Which part of the target does this binder cover? The target is the 8-oxo-dGTP pyrophosphatase MutT, a NUDIX-family enzyme from Acidocella aromatica, and the surface in question is built mainly from β-strands. It has a row of arginines, greasy patches between and beside them, strand edges with free backbone groups, and an exposed tryptophan near a loop. MutT enzymes are known for clearing oxidized guanine nucleotides from the cell's nucleotide pool.

The binder is a 66-residue miniprotein: an extended N-terminal loop followed by two helices. Every structure and every effect on binding described here is computed, and none has been tested in the laboratory.

Target sequence: MAVPLTEAELRRRLPPGFGHARLSAPRHKPAAVLVALEPERGVWLTRRAAAMPSHAGQVSFPGGKIEPQDDSPEAAALREAQEEIGLDPGCVEILGRMDDHVTLTGFHIAPVIGLVPKNVQLRAEPGEVEEIFCLSFEVLLDPALPRRRRAVMSGRELAFYIWPHRDHVIWGATGEMLRRLALRLRGEE
Starting binder sequence: QDFEEFEYLNARDLSEKDLKELKKLFKEQVKEFREEEGDKNPKLVKQLEKTMKDDYKEVLEVAKER

The two are predicted to dock like this:
Amino acid sequence: MAVPLTEAELRRRLPPGFGHARLSAPRHKPAAVLVALEPERGVWLTRRAAAMPSHAGQVSFPGGKIEPQDDSPEAAALREAQEEIGLDPGCVEILGRMDDHVTLTGFHIAPVIGLVPKNVQLRAEPGEVEEIFCLSFEVLLDPALPRRRRAVMSGRELAFYIWPHRDHVIWGATGEMLRRLALRLRGEE
Amino acid sequence: QDFEEFEYLNARDLSEKDLKELKKLFKEQVKEFREEEGDKNPKLVKQLEKTMKDDYKEVLEVAKER
Repeated sequence: MAVPLTEAELRRRLPPGFGHARLSAPRHKPAAVLVALEPERGVWLTRRAAAMPSHAGQVSFPGGKIEPQDDSPEAAALREAQEEIGLDPGCVEILGRMDDHVTLTGFHIAPVIGLVPKNVQLRAEPGEVEEIFCLSFEVLLDPALPRRRRAVMSGRELAFYIWPHRDHVIWGATGEMLRRLALRLRGEE
Repeated sequence: QDFEEFEYLNARDLSEKDLKELKKLFKEQVKEFREEEGDKNPKLVKQLEKTMKDDYKEVLEVAKER
């Protein structure tokens, strides 16, 4: 818990082959996100700009739809991160992917894990991003987080996960992908 | 206990009954979160409420596209 997550320690906890791609989601739009890990600090997230047509003010990883010009989900994640938070793709080392994630609203997301340099310089794209912030490894490694919520819908038991951070709630697809990352970093997956 | 992850539901497959239950589910979650966090984190509760209202609107739009 108090152990710093150095670059070497992150590589030990995220060894090759830790994630798996899903086979097919033909009714879902393909997307990719960058899980950008800064050694000894945490994971970089964005908050959507208030002017965005949907999900304004929500927290997410940098990312978006995979476009025809993208050679891979990794390329899409890096392209979107450069656009949204000014992250130089040449500074990112891709470690691998976590399992694909599908969303309630029709996206099939490839989460791409990347190491970024310590003290990385980032800049929010004003039309898309209101704020960029780093969710610390202290939060990610806290065994009391995320808070699990249970619900029943149409006789089915559902679970979803909430990460509180200052005056923002992280939930939905982002919250679940953070949970899977946290489990891996804690040695529980 | 076996739980389905909420995000693996597909809005295109939700019935009218499911959509009504989903709306109730979102409202209940905000209410419970408010009871837990209210005085300590009023901005956090407000943000969750907005997020869930926006997410429900998008679910409705996706459900109507079929």

How does the starting binder sit on that surface? Its loop runs along target residues L104 and A159, its first helix lies over the arginines R147 and R149, and its second helix covers V169 and W171. Each step below changes the parent sequence, meaning the best design so far.

What happens when three neighbors on the first helix change together, F33->Y, E36->D and E37->L?

This step is predicted to weaken binding by a large margin, so the parent sequence stays. In the parent, binder F33 lies against target R149 and V169, E36 pairs with R149, and E37 pairs with R147. With the replacements, the model no longer settles on a reliable placement for any of the three. Losing the negative charge at 37, opposite an arginine, probably hurts, but the step can't separate the three.

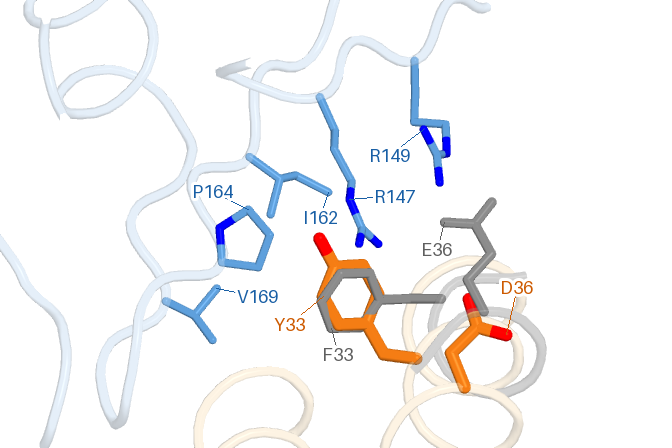
Binder F33->Y and E36->D, old side chains in gray and new ones in orange, with target residues R147, R149, I162, P164 and V169 in blue. In every panel, a dashed line is a polar contact in that particular model; the text counts only contacts that most of the models share.

How does the parent sequence respond to R12->Q in the loop and L44->Y at the start of the second helix?

Predicted affinity decreases, and the parent sequence is kept. Locally little looks wrong: Q12 gains a hydrogen bond to target R27, where R12 had only slight contact, and Y44 still rests on D167, H168 and V169. The losses are elsewhere, as F6 leaves W171 and E7 gives up its backbone pairing with L104. The contacts at the two sites don't explain the result.

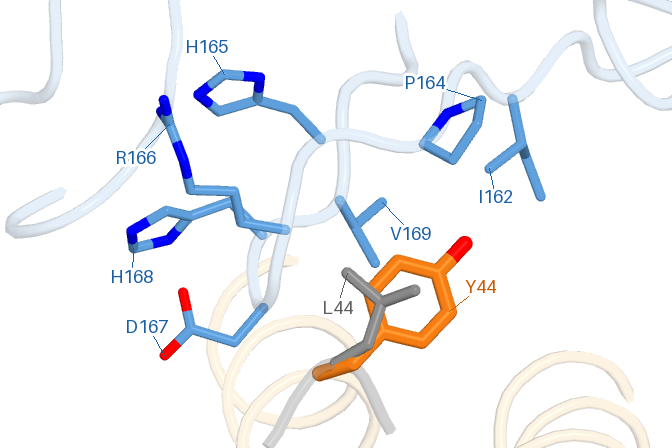
Binder L44->Y beside target residues P164, D167, H168 and V169.

What if F3->L in the loop, E21->M on the first helix and V62->T on the second are made at once?

The combination is predicted to be harmful, and it is not carried forward. L3 loses F3's contact with target A159 and only grazes E157. M21 touches M153 but can't make the hydrogen bond that E21's side chain gave to the backbone of S154. T62 keeps its contact with T105 and adds a hydrogen bond to that residue's backbone. The lost polar contact at 21 is a likely contributor, though not an isolated one.

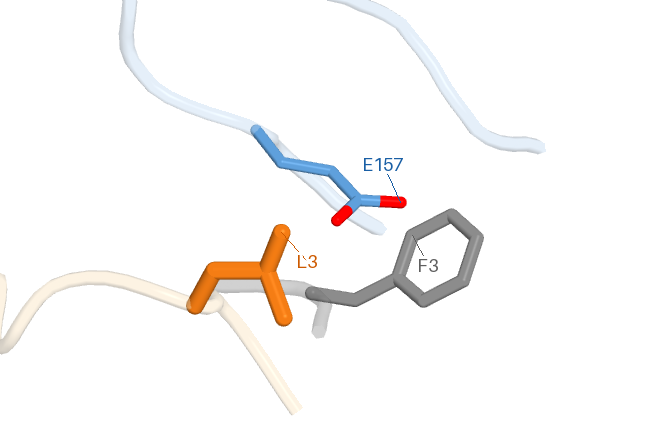
Binder F3->L near target residue E157, with the old binder laid onto the new pose.

Can the loop take two leucines, Q1->L and D13->L?

Binding is predicted to weaken, so the parent sequence is unchanged. Position 1 has no lasting contact with the target before or after. D13, however, forms a salt bridge with target R27, and L13 reaches nothing. An uncharged side chain can't replace that attraction, which probably explains part of the drop. F6 also loses F160 and W171.

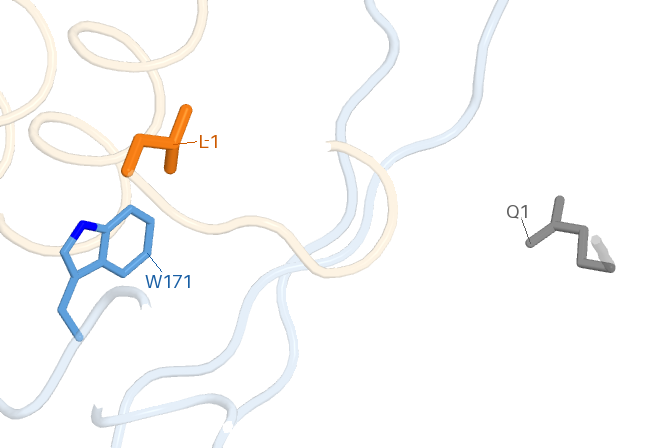
Binder Q1->L and target residue W171, with the old binder laid onto the new pose.

What do three loop replacements, E5->N, E7->D and N10->F, do together?

They are predicted to strengthen binding, and all three join the parent sequence. N5 now hydrogen-bonds to target E176, where E5 had no steady partner. D7 keeps E7's backbone pairing with L104 and its contact with H101, adding a hydrogen bond to H101 and one to the backbone of A173. F10 covers R27, H28 and G106, which N10 only brushed. The larger, aromatic side chain at 10 plausibly helps, but the credit belongs to the trio.

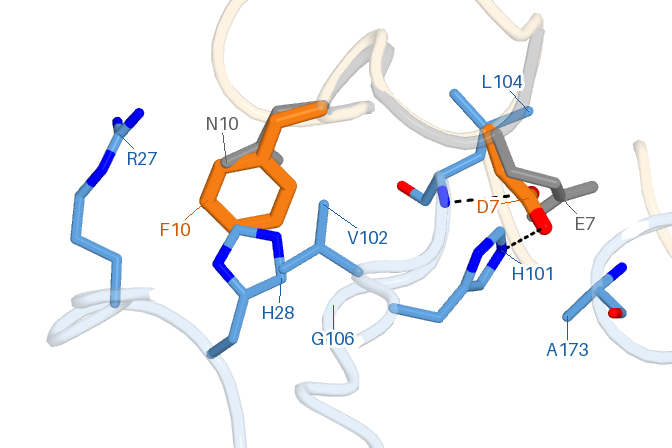
Binder E7->D and N10->F among target residues R27, H28, H101, L104, G106 and A173.

What follows from L9->W in the loop combined with Q29->D on the first helix?

This pair is predicted to be strongly harmful, and the parent sequence stands. W9 holds on to target R156 and L158 and even adds M153. D29 stays near R149 but loses F160, which Q29 had touched; a short, charged side chain is a poor match for an aromatic ring. The loop also suffers, with N5 leaving E176 and F6 losing its backbone pairing with A159. Which replacement causes this remains open.

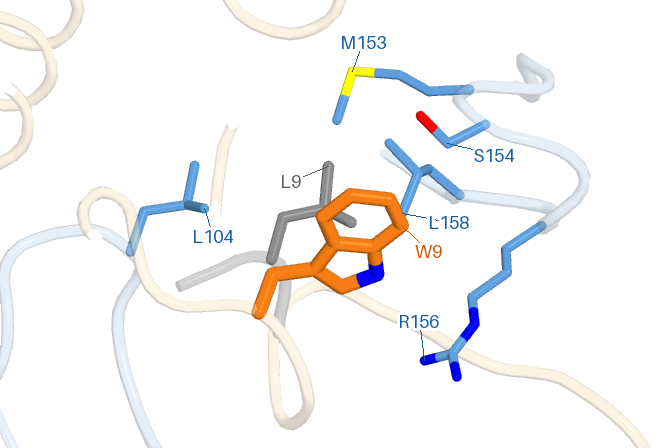
Binder L9->W with target residues L104, M153, R156 and L158.

How much side chain does the second helix need, if L44->I and L48->G are tried?

Predicted affinity decreases, and neither replacement is kept. I44 retains D167, H168 and V169 on the target and gains P164. G48 has no side chain to offer, so L48's contact with W171 disappears and only a trace remains at V169. That lost greasy contact is the likelier cause, even though F33 regains V169 and N41 gains a hydrogen bond to D167.

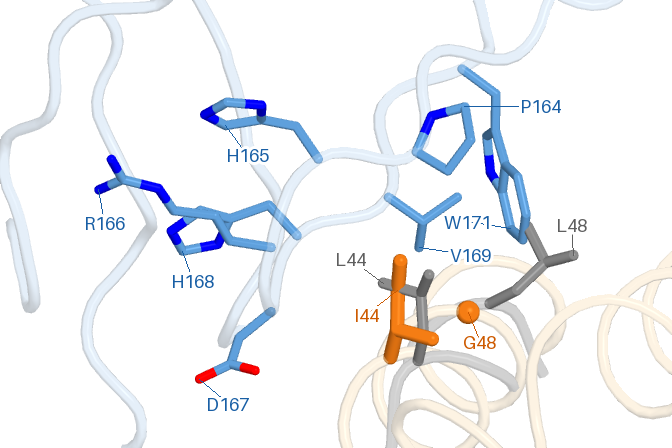
Binder L44->I and L48->G near target residues P164, D167, H168, V169 and W171.

Do D13->P in the loop and E37->D on the first helix suit the arginines they face?

Together they are predicted to weaken binding, so the parent sequence remains. D37 keeps the salt bridge with target R147. P13 still touches R27 but has no charge to pair with it, a plausible cost. Meanwhile N5 loses E176 and F6 loses its backbone pairing with A159, while F10 and L22 gain contact with L104.

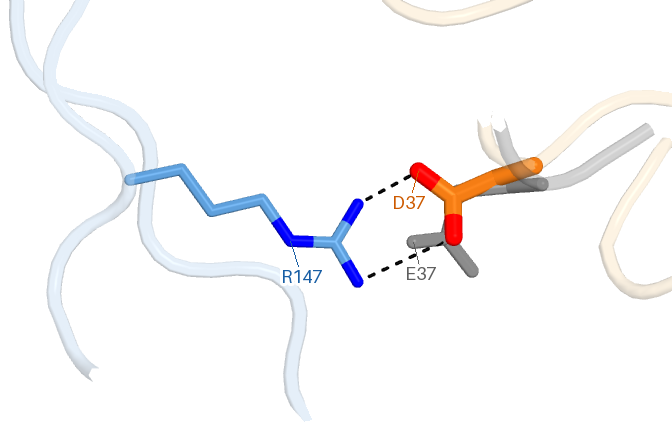
Binder E37->D facing target residue R147.

What does the model make of L9->D in the loop with D54->H on the second helix?

It predicts a large loss of binding, and the parent sequence is retained. L9 normally sits against target R156 and L158, while D54 only skims H55, A56 and Q58. After the step, neither new side chain has a dependable position. An acid at 9 probably gives up the greasy contact with L158, but the histidine can't be ruled out as a cause.

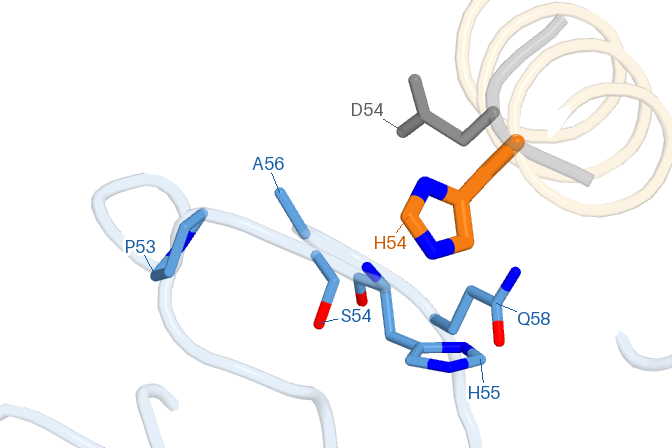
Binder D54->H near target residues S54, H55, A56 and Q58.

Can two loop side chains be trimmed, with E4->D and F10->L?

The trimmed version is predicted to bind less well, and it is set aside. D4 keeps the salt bridge with target R156 and the backbone pairing with A159, but loses L158. L10 still covers R27 and H28, yet no longer reaches G106. Smaller side chains cover less surface, a reasonable though shared explanation. D2 gains a salt bridge with R179, while N5 loses E176.

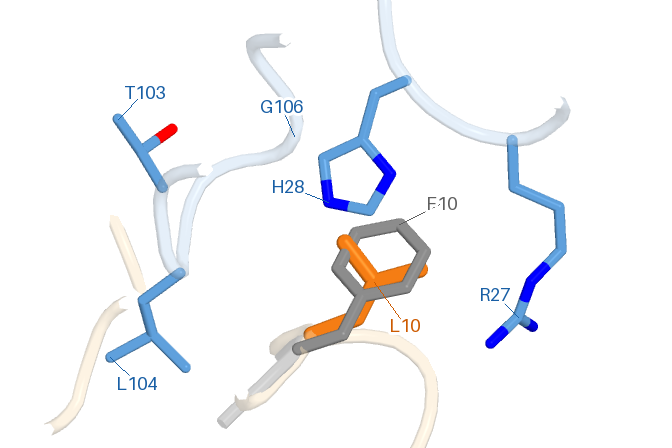
Binder F10->L with target residues R27, H28, L104 and G106.

What if polarity is shuffled along the helices, with F33->E, L44->N and D55->L?

The step is predicted to be harmless: binding is about the same, and the parent sequence is kept. E33 trades contact with target P164 for salt bridges with R147 and R149. N44 keeps D167 but loses H168 and V169. L55 stays against W171 without D55's hydrogen bonds to Q58 and W171. Gains in charge pairing may offset the losses, but the three effects can't be separated.

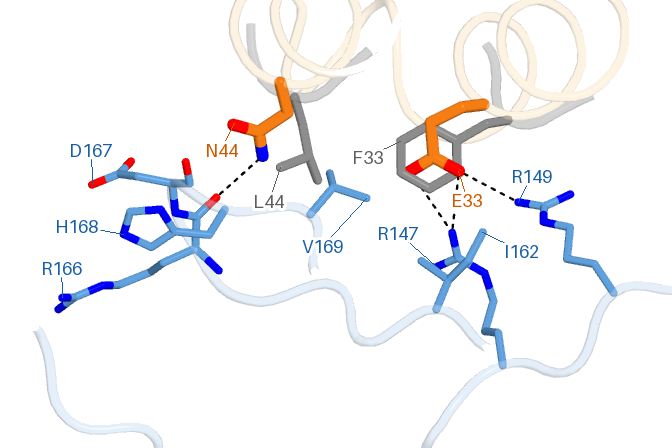
Binder F33->E and L44->N among target residues R147, R149, D167, H168 and V169.

What do L25->I and Q29->A do in the middle of the first helix?

Predicted affinity increases, and both replacements enter the parent sequence. I25 keeps target A151 and M153 but loses F160. A29 keeps F160 and lets go of R149. So the direct contacts shrink, and the gains come nearby: F33 now meets I162 and V169, and T51 hydrogen-bonds to W171. A less bulky side chain at 29 may allow a closer fit, though this remains a guess.

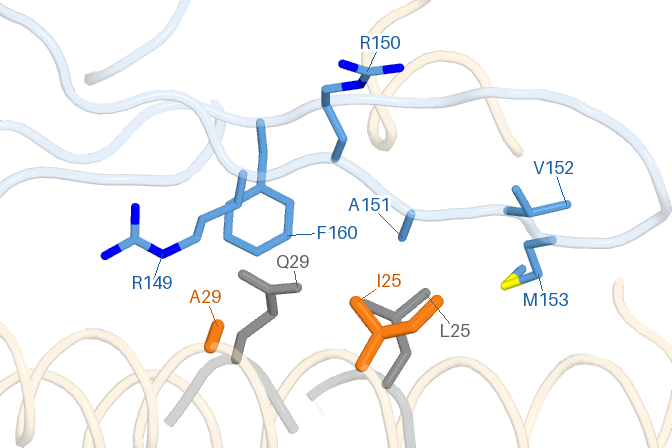
Binder L25->I and Q29->A with target residues R149, A151, M153 and F160.

How does the loop fare when F6->L and L9->M are made together?

This step is predicted to be helpful, and the parent sequence now carries both. L6 keeps its backbone pairing with target A159 and its contact with F160, but no longer covers A151 or L158. M9 holds M153 and L158 and adds R156. Methionine's longer side chain may account for that extra reach. L22 gains L104 as A11 loses it, and the benefit belongs to the pair.

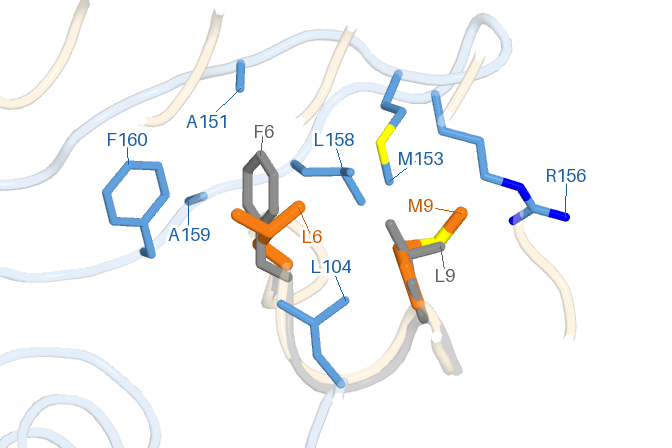
Binder F6->L and L9->M with target residues M153, R156, L158, A159 and F160.

What about D18->K at the start of the first helix and M52->Q on the second?

Binding is predicted to weaken, and the parent sequence is unchanged. K18 still lies against target M153 but loses D18's hydrogen bond to S154. Q52 keeps W171. Nearby, M9 loses R156, and D55 picks up a hydrogen bond to W171 as T51 drops its own. The missing bond to S154 may matter, but the pair was not split.

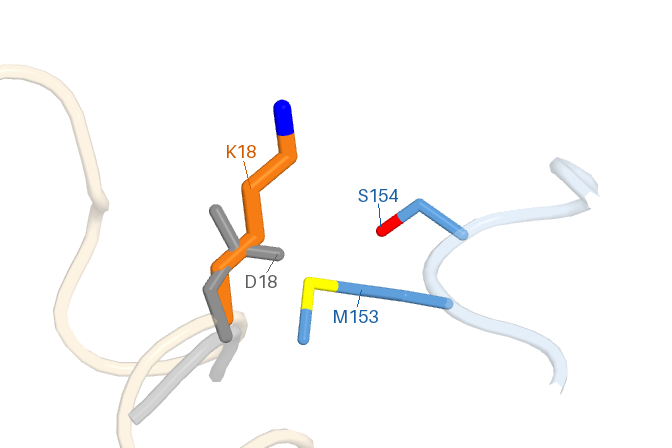
Binder D18->K beside target residues M153 and S154.

What happens with E32->P within the first helix and L48->Y on the second?

The prediction is a large loss of binding, so neither replacement is kept. E32 forms a salt bridge with target R149, and P32 hardly reaches it. Y48 keeps V169 but loses I162 and W171. Proline is also a poor fit inside a helix, which likely adds to the damage, though the tyrosine may share the blame.

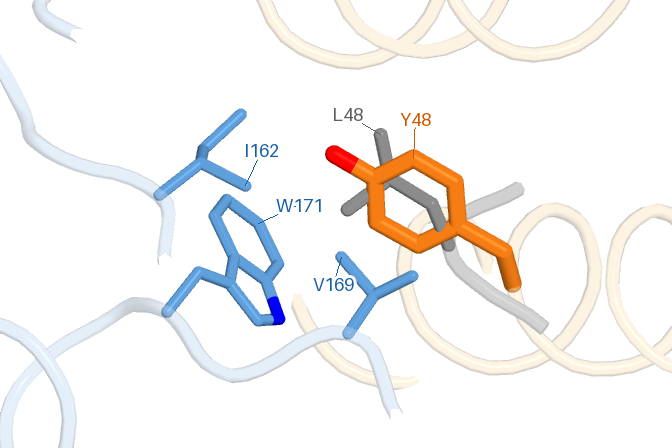
Binder L48->Y with target residues I162, V169 and W171.

Does swapping character at two sites work, with F10->E in the loop and A29->W on the first helix?

The swap is predicted to be harmful, and the parent sequence stays. W29 gains plenty: R149, R150 and A151 on the target, plus a hydrogen bond to the backbone of R150. E10, however, only skims H28 and L104, having lost F10's cover over R27 and G106. D7 and A11 lose their backbone pairing with L104, and D13 loses R27. The new contacts at 29 evidently don't compensate.

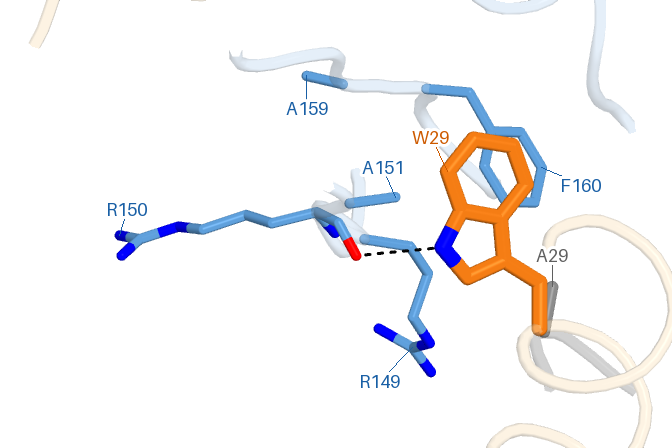
Binder A29->W among target residues R149, R150, A151 and F160.

Are Q1->R, F3->L and E21->Q tolerated together?

They are, with predicted binding essentially unchanged, and the parent sequence is not replaced. R1, like Q1, makes only slight contact with target R148. L3 loses R148 but keeps R150, E157, L158 and A159. Q21 stays against M153 and exchanges a hydrogen bond to the backbone of S154 for one to the backbone of V152. Keeping a polar side chain at 21 probably helps hold things even.

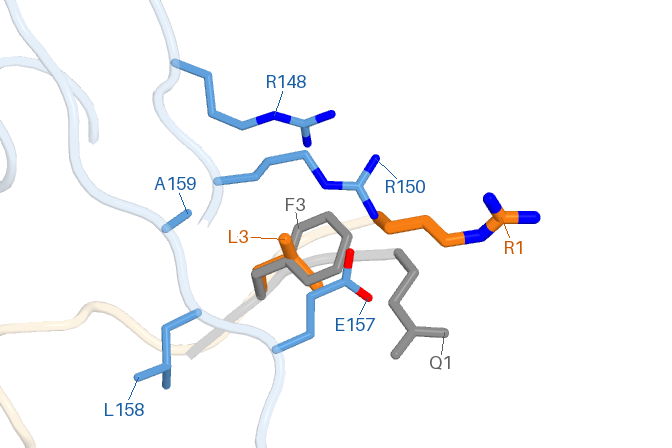
Binder Q1->R and F3->L near target residues R148, R150, E157, L158 and A159.

What if the helices' charges are rearranged, with E32->D, E37->L and L44->D?

Predicted affinity decreases sharply, and the parent sequence holds. The shorter D32 loses the salt bridge with target R149, L37 has no steady partner in place of R147, and D44 shifts from D167 and H168 to V169. Weaker charge pairing with the arginines is the most plausible cause, although position 44 changed as well.

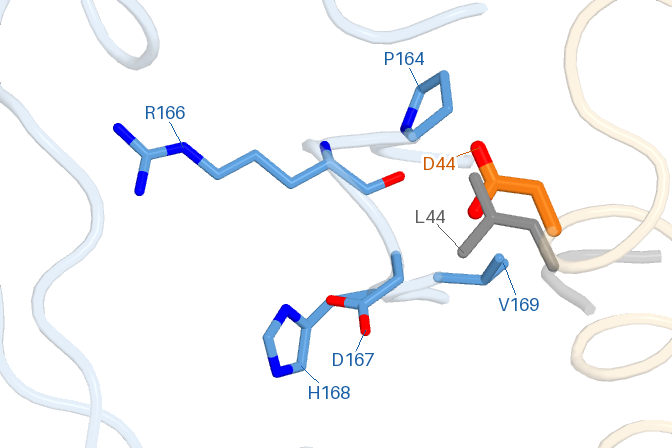
Binder L44->D near target residues D167, H168 and V169.

Which design comes out best overall? It is the parent sequence left by the L9->M step. It differs from the start by E5->N, F6->L, E7->D, L9->M, N10->F, L25->I and Q29->A, and its predicted binding is far stronger than the starting design's.

Final binder sequence: QDFENLDYMFARDLSEKDLKELKKIFKEAVKEFREEEGDKNPKLVKQLEKTMKDDYKEVLEVAKER

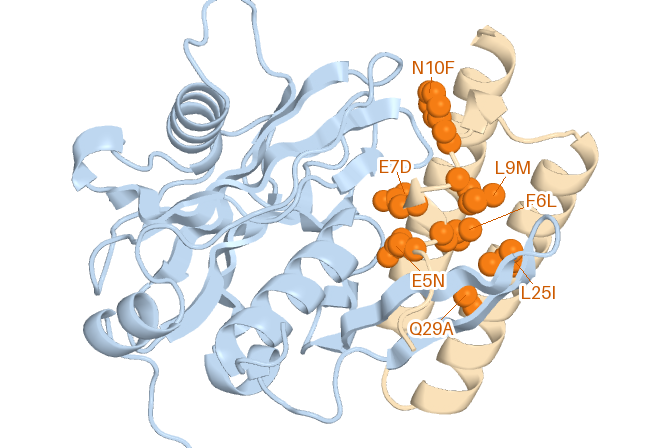
The whole final complex, target in pale blue and binder in pale orange, with the side chains that differ from the start shown as orange spheres.

What, then, does this target want from a binder? The predictions favor acids facing its arginines: D13 toward R27, E4 toward R156, and E32, E36 and E37 toward R147 and R149. Removing the charge at 13, 32 or 37 always came with weaker predicted binding, though never as a lone change. Aspartate at 37 kept its salt bridge, so its own effect is unresolved.

In the loop, the predictions favor backbone pairing with L104 and A159, N5 near E176, and D7 near H101. They also favor a flexible, greasy side chain at 9, where methionine did well and tryptophan and aspartate appeared in poor combinations. Phenylalanine suits 10 better than leucine or glutamate, as far as paired changes can show.

On the first helix, a small residue at 29 looks preferable to aspartate or tryptophan, and a polar one at 21 to methionine. On the second, leucine at 48 serves V169 and W171 better than glycine or tyrosine. Position 44 is less clear: asparagine was tolerated, while tyrosine, isoleucine and aspartate came with losses. Position 33 accepted glutamate in a neutral combination, so it need not be greasy.

What is best avoided? The predictions count against proline inside the first helix, against uncharged side chains opposite the arginines, and against assuming that more contact at one site makes up for a loosened loop.